Researcher: The target is the XisI protein from Spirosoma: MDTVSHYRQLIRHQLTEYASYSVGQPVRDDVVFDSDRDRYMLVSMGWDGLKHIVQPIIRIDIIDEKVWVQEDNTDRSVTDALVAAGIPKQAIVLGFHPEHLRQHTGYAVS

The starting nanobody, numbered sequentially along its chain, is: QVQLVESGGALVQPGGSLRLSCAASGFIVSEFAIRWYRQAPGKEREWVAGMRPRGRSTSYEDSVKGRFTISRDDARNTVYLQMNSLKPEDTAVYYCNVKDYRDYWGQGTQVTVSS

Modeller: All structures and binding outcomes here come from computed models of the complex, not from measurement.

Researcher: The first mutant has R to Y at position 56, in CDR2. The arginine lies against target V27 and hydrogen-bonds to its backbone. What happens?

Modeller: It is predicted to bind more tightly and becomes the parent. The tyrosine touches target V27, D48 and I53 and hydrogen-bonds to D48. Its ring probably suits the hydrophobic valine and isoleucine while its hydroxyl serves the aspartate.

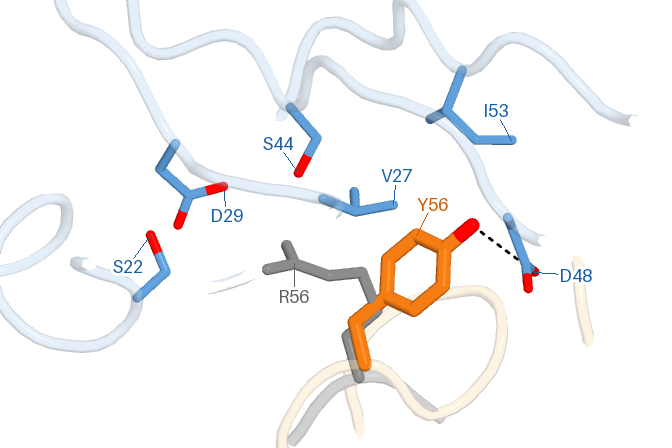
R to Y at position 56 near target V27, D48 and I53, with the old side chain gray, the new one orange and target residues blue. Each close-up shows one of several predicted models, with close polar atoms joined by dashes; the text counts only contacts that most of the models share.

Researcher: Next come E to S at position 31, Y to S at position 56 and D to E at position 103. Beside the tyrosine's contacts, binder E31 only grazes target Q55 and N73, and D103 has no steady partner.

Modeller: Weaker binding is predicted. The S31 backbone bonds to target Q55 and E103 meets target H97, but S56 loses hold of the target. The missing ring is a plausible cause, though it is not tested alone.

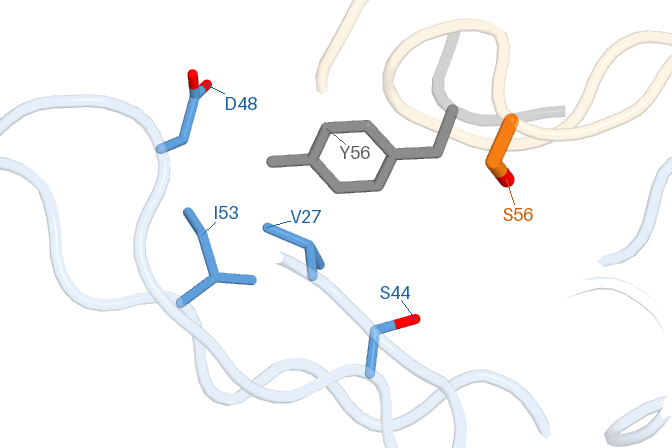
Y to S at position 56, with target V27, S44, D48 and I53.

Researcher: What about E to D at position 31, S to G at position 57 and K to H at position 99? Binder E31 is peripheral, S57 hydrogen-bonds to target D75, and K99 forms a salt bridge with target E71.

Modeller: This mutant is predicted to bind more tightly, and all its edits carry forward. D31 pairs with target K51 and bonds through its backbone to Q55. H99 gives up the salt bridge but bonds to the target D72 backbone and rests against F96. G57 has no lasting contact, while binder R52 rearranges to pair with target D75. The new contacts may outweigh those lost, but no single edit can take the credit.

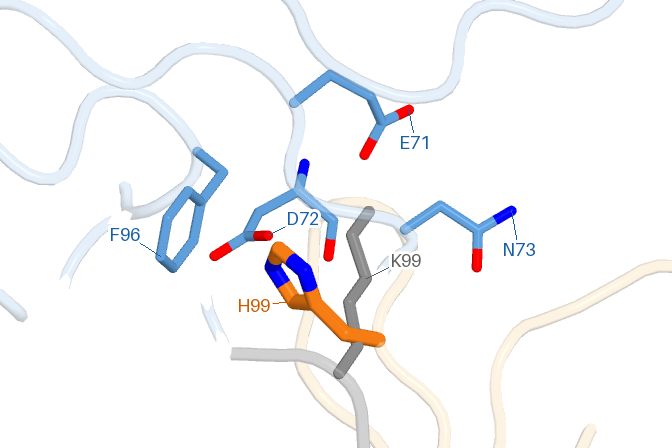
K to H at position 99, with target E71, D72, N73 and F96.

Researcher: Now P to R at position 53, Y to R at position 56 and D to G at position 100. The proline brushes target I57 and N73, the tyrosine now lies along target Q25 and V27, and the aspartate skims target E71.

Modeller: The models have it binding much more weakly. R53 bonds to target Q55 and R56 pairs with target D29, but G100 is out of contact and binder D31 loses its links to target K51 and Q55. Added polar contacts apparently fail to offset the disturbance.

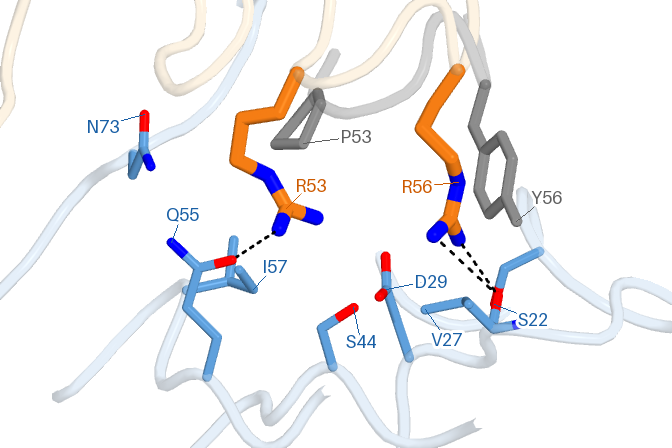
Y to R at position 56 and P to R at position 53, near target V27, D29, Q55 and N73.

Researcher: Within CDR2, take M to N at position 51, R to I at position 52 and Y to M at position 56. The methionine hardly reaches target D75. The arginine pairs with D75 and touches target Y18 and Y21, and the tyrosine covers target V27.

Modeller: It is predicted to bind far more weakly, with no reliable placement on the target. Isoleucine cannot replace a salt bridge, which may matter, but the tyrosine disappears too.

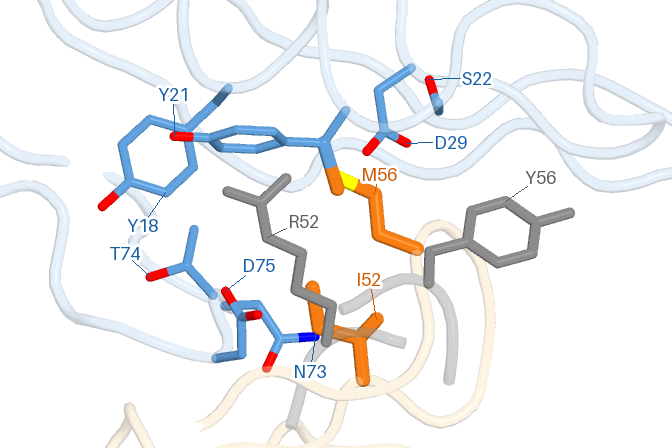
R to I at position 52 and Y to M at position 56, near target Y18, Y21, D29 and D75.

Researcher: And P to T at position 53 alone? The proline has only faint contact with target I57 and N73.

Modeller: Binding is predicted to weaken. Threonine touches the target just as lightly, yet the salt bridge from binder D31 to target K51 goes. The proline may matter by restraining the loop's shape.

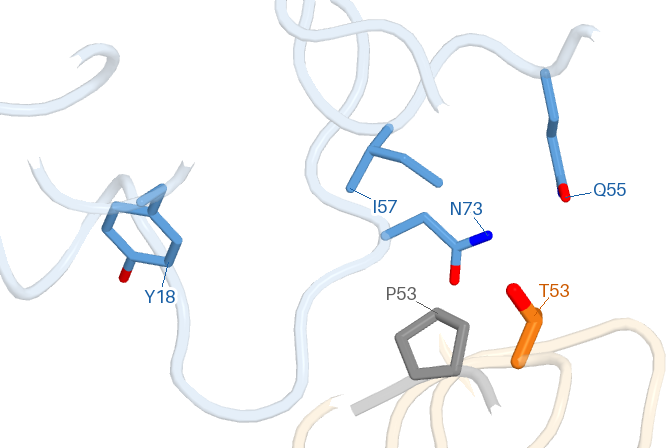
P to T at position 53, with target Y18, Q55, I57 and N73.

Researcher: Consider R to A at position 35, S to D at position 59 and Y to D at position 101. The arginine pairs with target D72, hydrogen-bonds to D72 and T74, and lies against D75 and S77. The serine bonds to target D75, and the tyrosine grazes target F96.

Modeller: The prediction is much weaker binding, and the new residues make almost no contact. Alanine removes the arginine's network, while D59 brings negative charge near target D75. Both probably suit this acidic loop poorly.

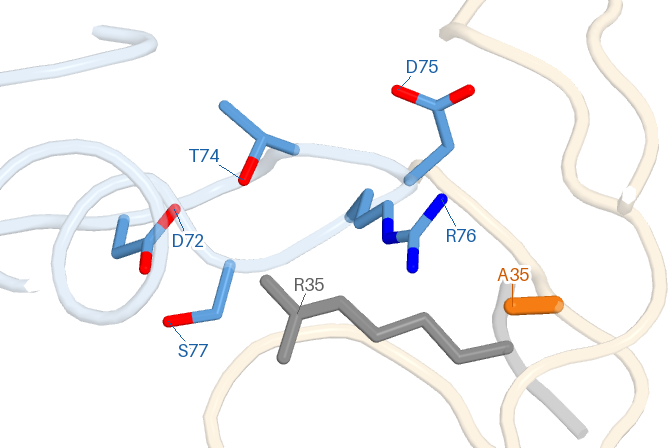
R to A at position 35, with the target stretch from D72 to S77.

Researcher: Then G to R at position 57, R to Y at position 102 and D to I at position 103. The first two have no stable contact, and the aspartate only skims target H97.

Modeller: Tighter binding is predicted, making this the parent. R57 forms a salt bridge with target D29, I103 settles against target H104 and T105, and Y102 brushes target H97. The binder also shifts: its R52 gains target S44 and T74, while its D31 lets go of target K51 and Q55. Charge pairing and nonpolar packing may both help, but their shares are unresolved.

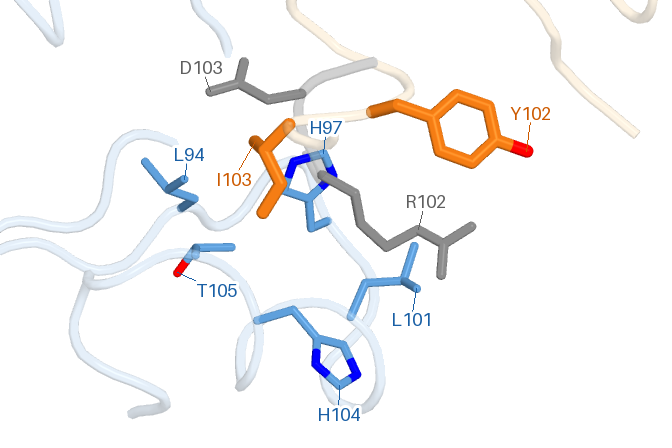
R to Y at position 102 and D to I at position 103 near target H97, H104 and T105, with the old binder laid onto the new pose.

Researcher: How about R to N at position 35, S to Y at position 59 and I to T at position 103? These residues hold, respectively, the target loop around D72, target D75, and target H104 and T105.

Modeller: This one is predicted to bind far more weakly, and no trustworthy complex emerges. Asparagine lacks arginine's reach and charge, and tyrosine may crowd target D75, but those are inferences without a structure.

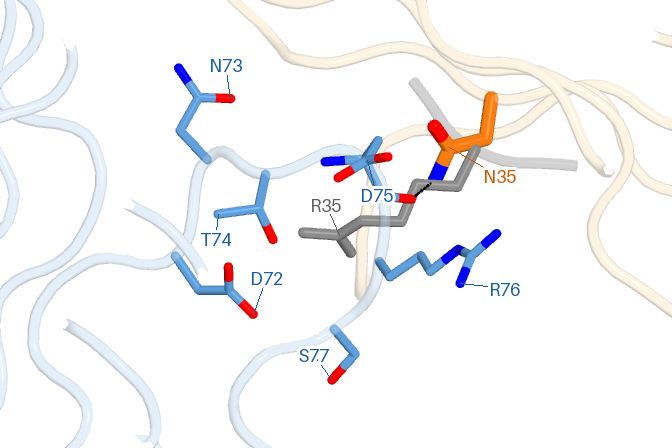
R to N at position 35, with target residues D72 through S77.

Researcher: What does Y to F at position 101 do? The tyrosine makes glancing contact with target H97.

Modeller: Predicted binding is essentially unchanged, so the parent stays. Phenylalanine finds no steady partner, and the hydroxyl seems dispensable.

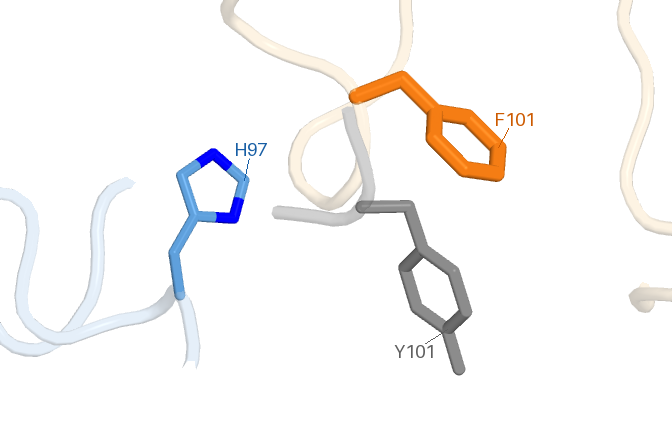
Y to F at position 101, with target H97.

Researcher: Next, A to Y at position 33, R to N at position 35 and P to S at position 53. The alanine sits against target N73 and T74, its backbone bonded to N73. The arginine grips the same loop, and the proline now meets target Q55 and N73.

Modeller: Far weaker binding is expected, with no dependable binding position. Tyrosine may be too bulky for the alanine's place, though losing the arginine or proline could also account for it.

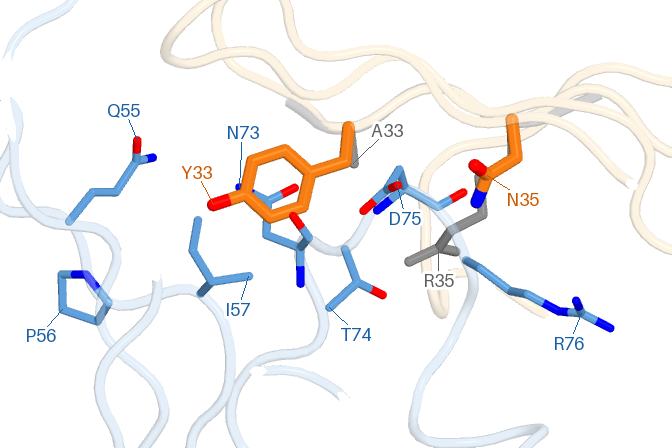
A to Y at position 33 and R to N at position 35 near target N73, T74 and D75, with the mutant laid onto the parent's pose.

Researcher: Take S to G at position 59 by itself. The serine hydrogen-bonds to target D75.

Modeller: It is predicted to bind more weakly. Glycine still bonds to target D75 through its backbone, which suggests that the serine's hydroxyl, or its lower flexibility, adds something.

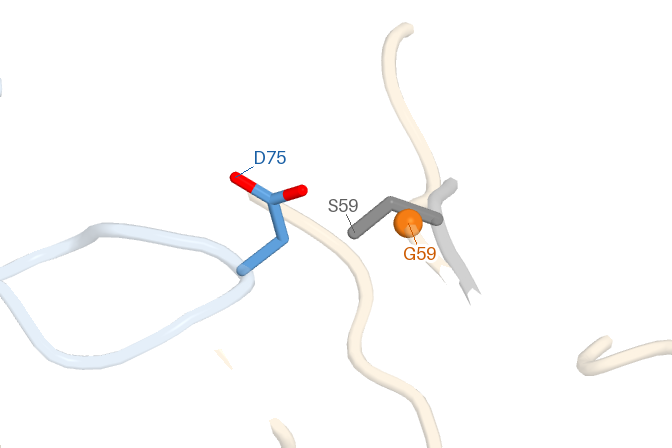
S to G at position 59, with target D75.

Researcher: Now R to F at position 54, Y to G at position 101 and I to D at position 103. The arginine pairs with target D48 but lies beside the positive K51. The tyrosine is near target H97, and the isoleucine rests on target H104 and T105.

Modeller: The mutant binds more weakly in the prediction. F54 contacts target I53 and Q55, while G101 and D103 only skirt the area of target F96. Losing the isoleucine's packing may contribute, but the edits cannot be separated.

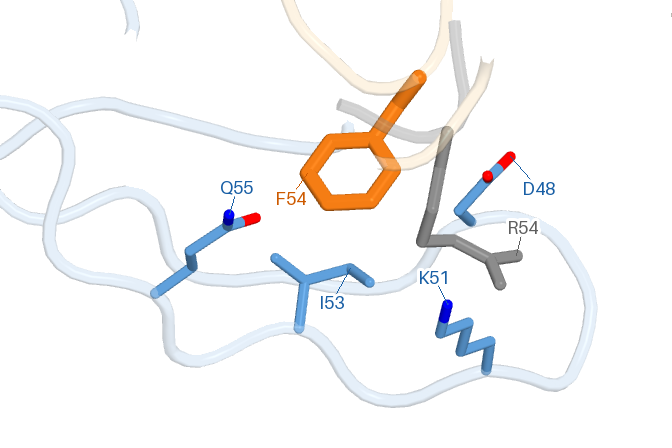
R to F at position 54, with target D48, K51, I53 and Q55.

Researcher: And H to R at position 99? The histidine lies against target D72 and F96.

Modeller: It is predicted to bind about as tightly as the parent, which is retained. Arginine keeps target F96 and trades the D72 contact for a salt bridge with E71, apparently an even exchange.

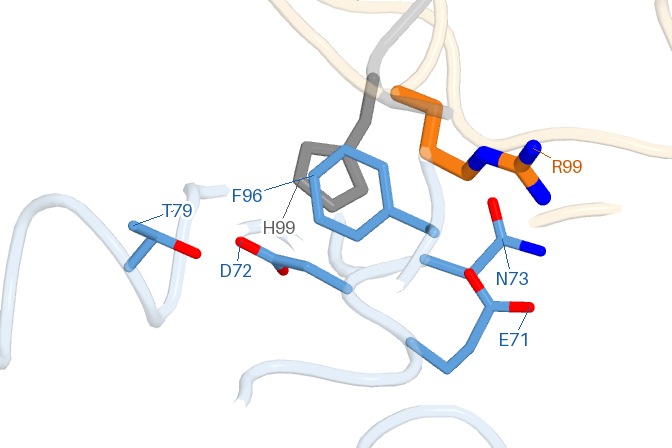
H to R at position 99, with target E71, D72 and F96.

Researcher: What about A to P at position 33, where the alanine nestles against target N73 and T74 and its backbone bonds to N73?

Modeller: The predicted binding is weaker. Proline still touches target N73, but the hydrogen bond and the T74 contact vanish. Its lack of a backbone NH is a likely reason.

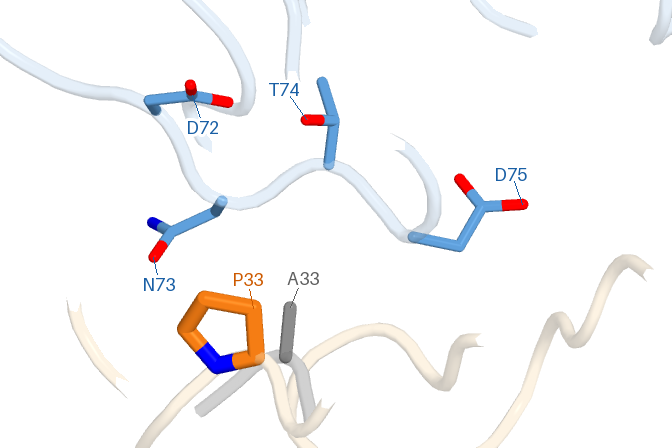
A to P at position 33, with target D72, N73, T74 and D75.

Researcher: Consider D to G at position 31, R to S at position 54 and R to K at position 57. The aspartate now only grazes target N73, while the arginines pair with target D48 and D29, respectively.

Modeller: There is no appreciable change in predicted binding, and the parent stands. G31 and S54 make little contact, and K57 pairs with target D75 instead. The bridge to target D48 thus seems expendable here, perhaps because removing the arginine also eases repulsion from K51.

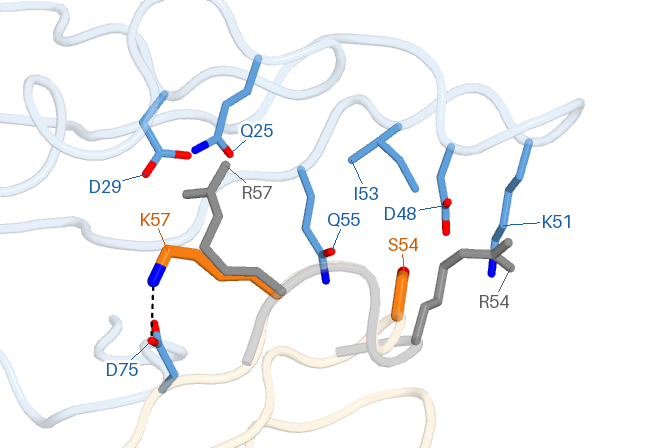
R to K at position 57 and R to S at position 54, near target D29, D48, K51 and D75.

Researcher: Then G to R at position 50, R to N at position 54 and Y to L at position 101. The glycine just reaches target D75, the arginine pairs with target D48, and the tyrosine brushes target H97.

Modeller: It is predicted to bind much more weakly, without a credible docked structure. Since positions 54 and 101 tolerate some change, a bulky arginine replacing the glycine is the main suspect, though unproven.

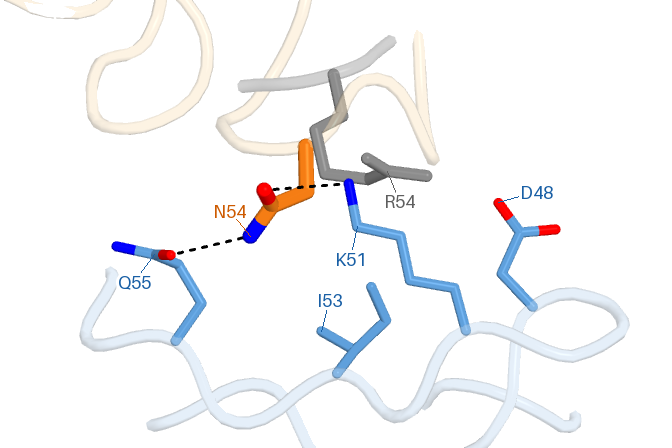
R to N at position 54, with target D48, K51, I53 and Q55.

Researcher: How about R to W at position 54, D to F at position 100 and I to S at position 103? The arginine sits by target D48 and K51. The aspartate touches target F96 near the like-charged E71, and the isoleucine covers target H104 and T105.

Modeller: Weaker binding is predicted. W54 lies against target K51 and I53, but F100 finds no lasting contact and S103 only skims target H97. Lost CDR3 packing may outweigh anything the tryptophan adds.

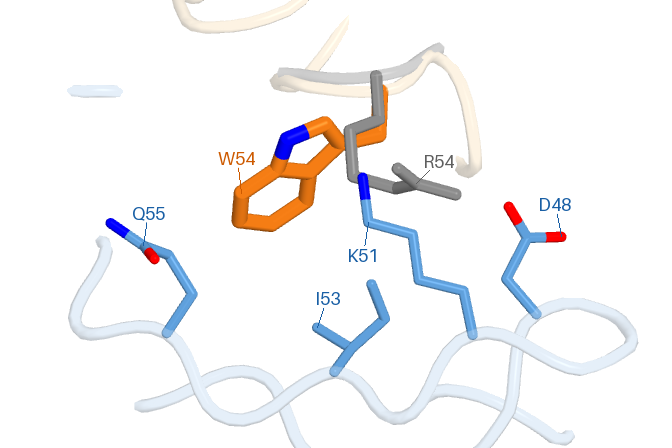
R to W at position 54, with target D48, K51, I53 and Q55.

Researcher: Which design comes out best overall?

Modeller: The parent carrying D31, Y56, R57, H99, Y102 and I103, which is predicted to bind far more tightly than the start, with a confidently modelled interface. Its sequence is: QVQLVESGGALVQPGGSLRLSCAASGFIVSDFAIRWYRQAPGKEREWVAGMRPRGYRTSYEDSVKGRFTISRDDARNTVYLQMNSLKPEDTAVYYCNVHDYYIYWGQGTQVTVSS

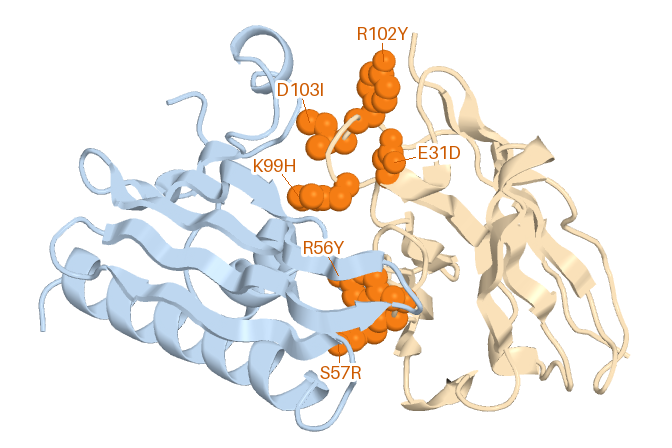
The whole final complex, with the target pale blue, the binder pale orange and the side chains that differ from the start as orange spheres.

Researcher: So what does this target want from a binder?

Modeller: The predictions favor positive charge and hydrogen-bond donors around the target's acidic stretch from D72 to S77. Binder R35 and R52 appear central, although neither is changed alone, and framework W47 lies against target D75 and R76. Single edits support serine at binder position 59, alanine with its free backbone NH at 33, and proline at 53.

Around that core, they favor tyrosine at binder position 56 against target V27, a basic residue at 57 within reach of target D29 or D75, and histidine or arginine at 99 beside target F96. Isoleucine at 103, against target H104 and T105, is favored too, though only combined edits support it. Binder positions 31, 54 and 101 accept some substitutions.

The models argue against proline at binder position 33 and threonine at 53 or glycine at 59. With less certainty, they also disfavor shortening binder R35 or R52, putting bulk at 33, 50 or 59, and adding negative charge beside target D75.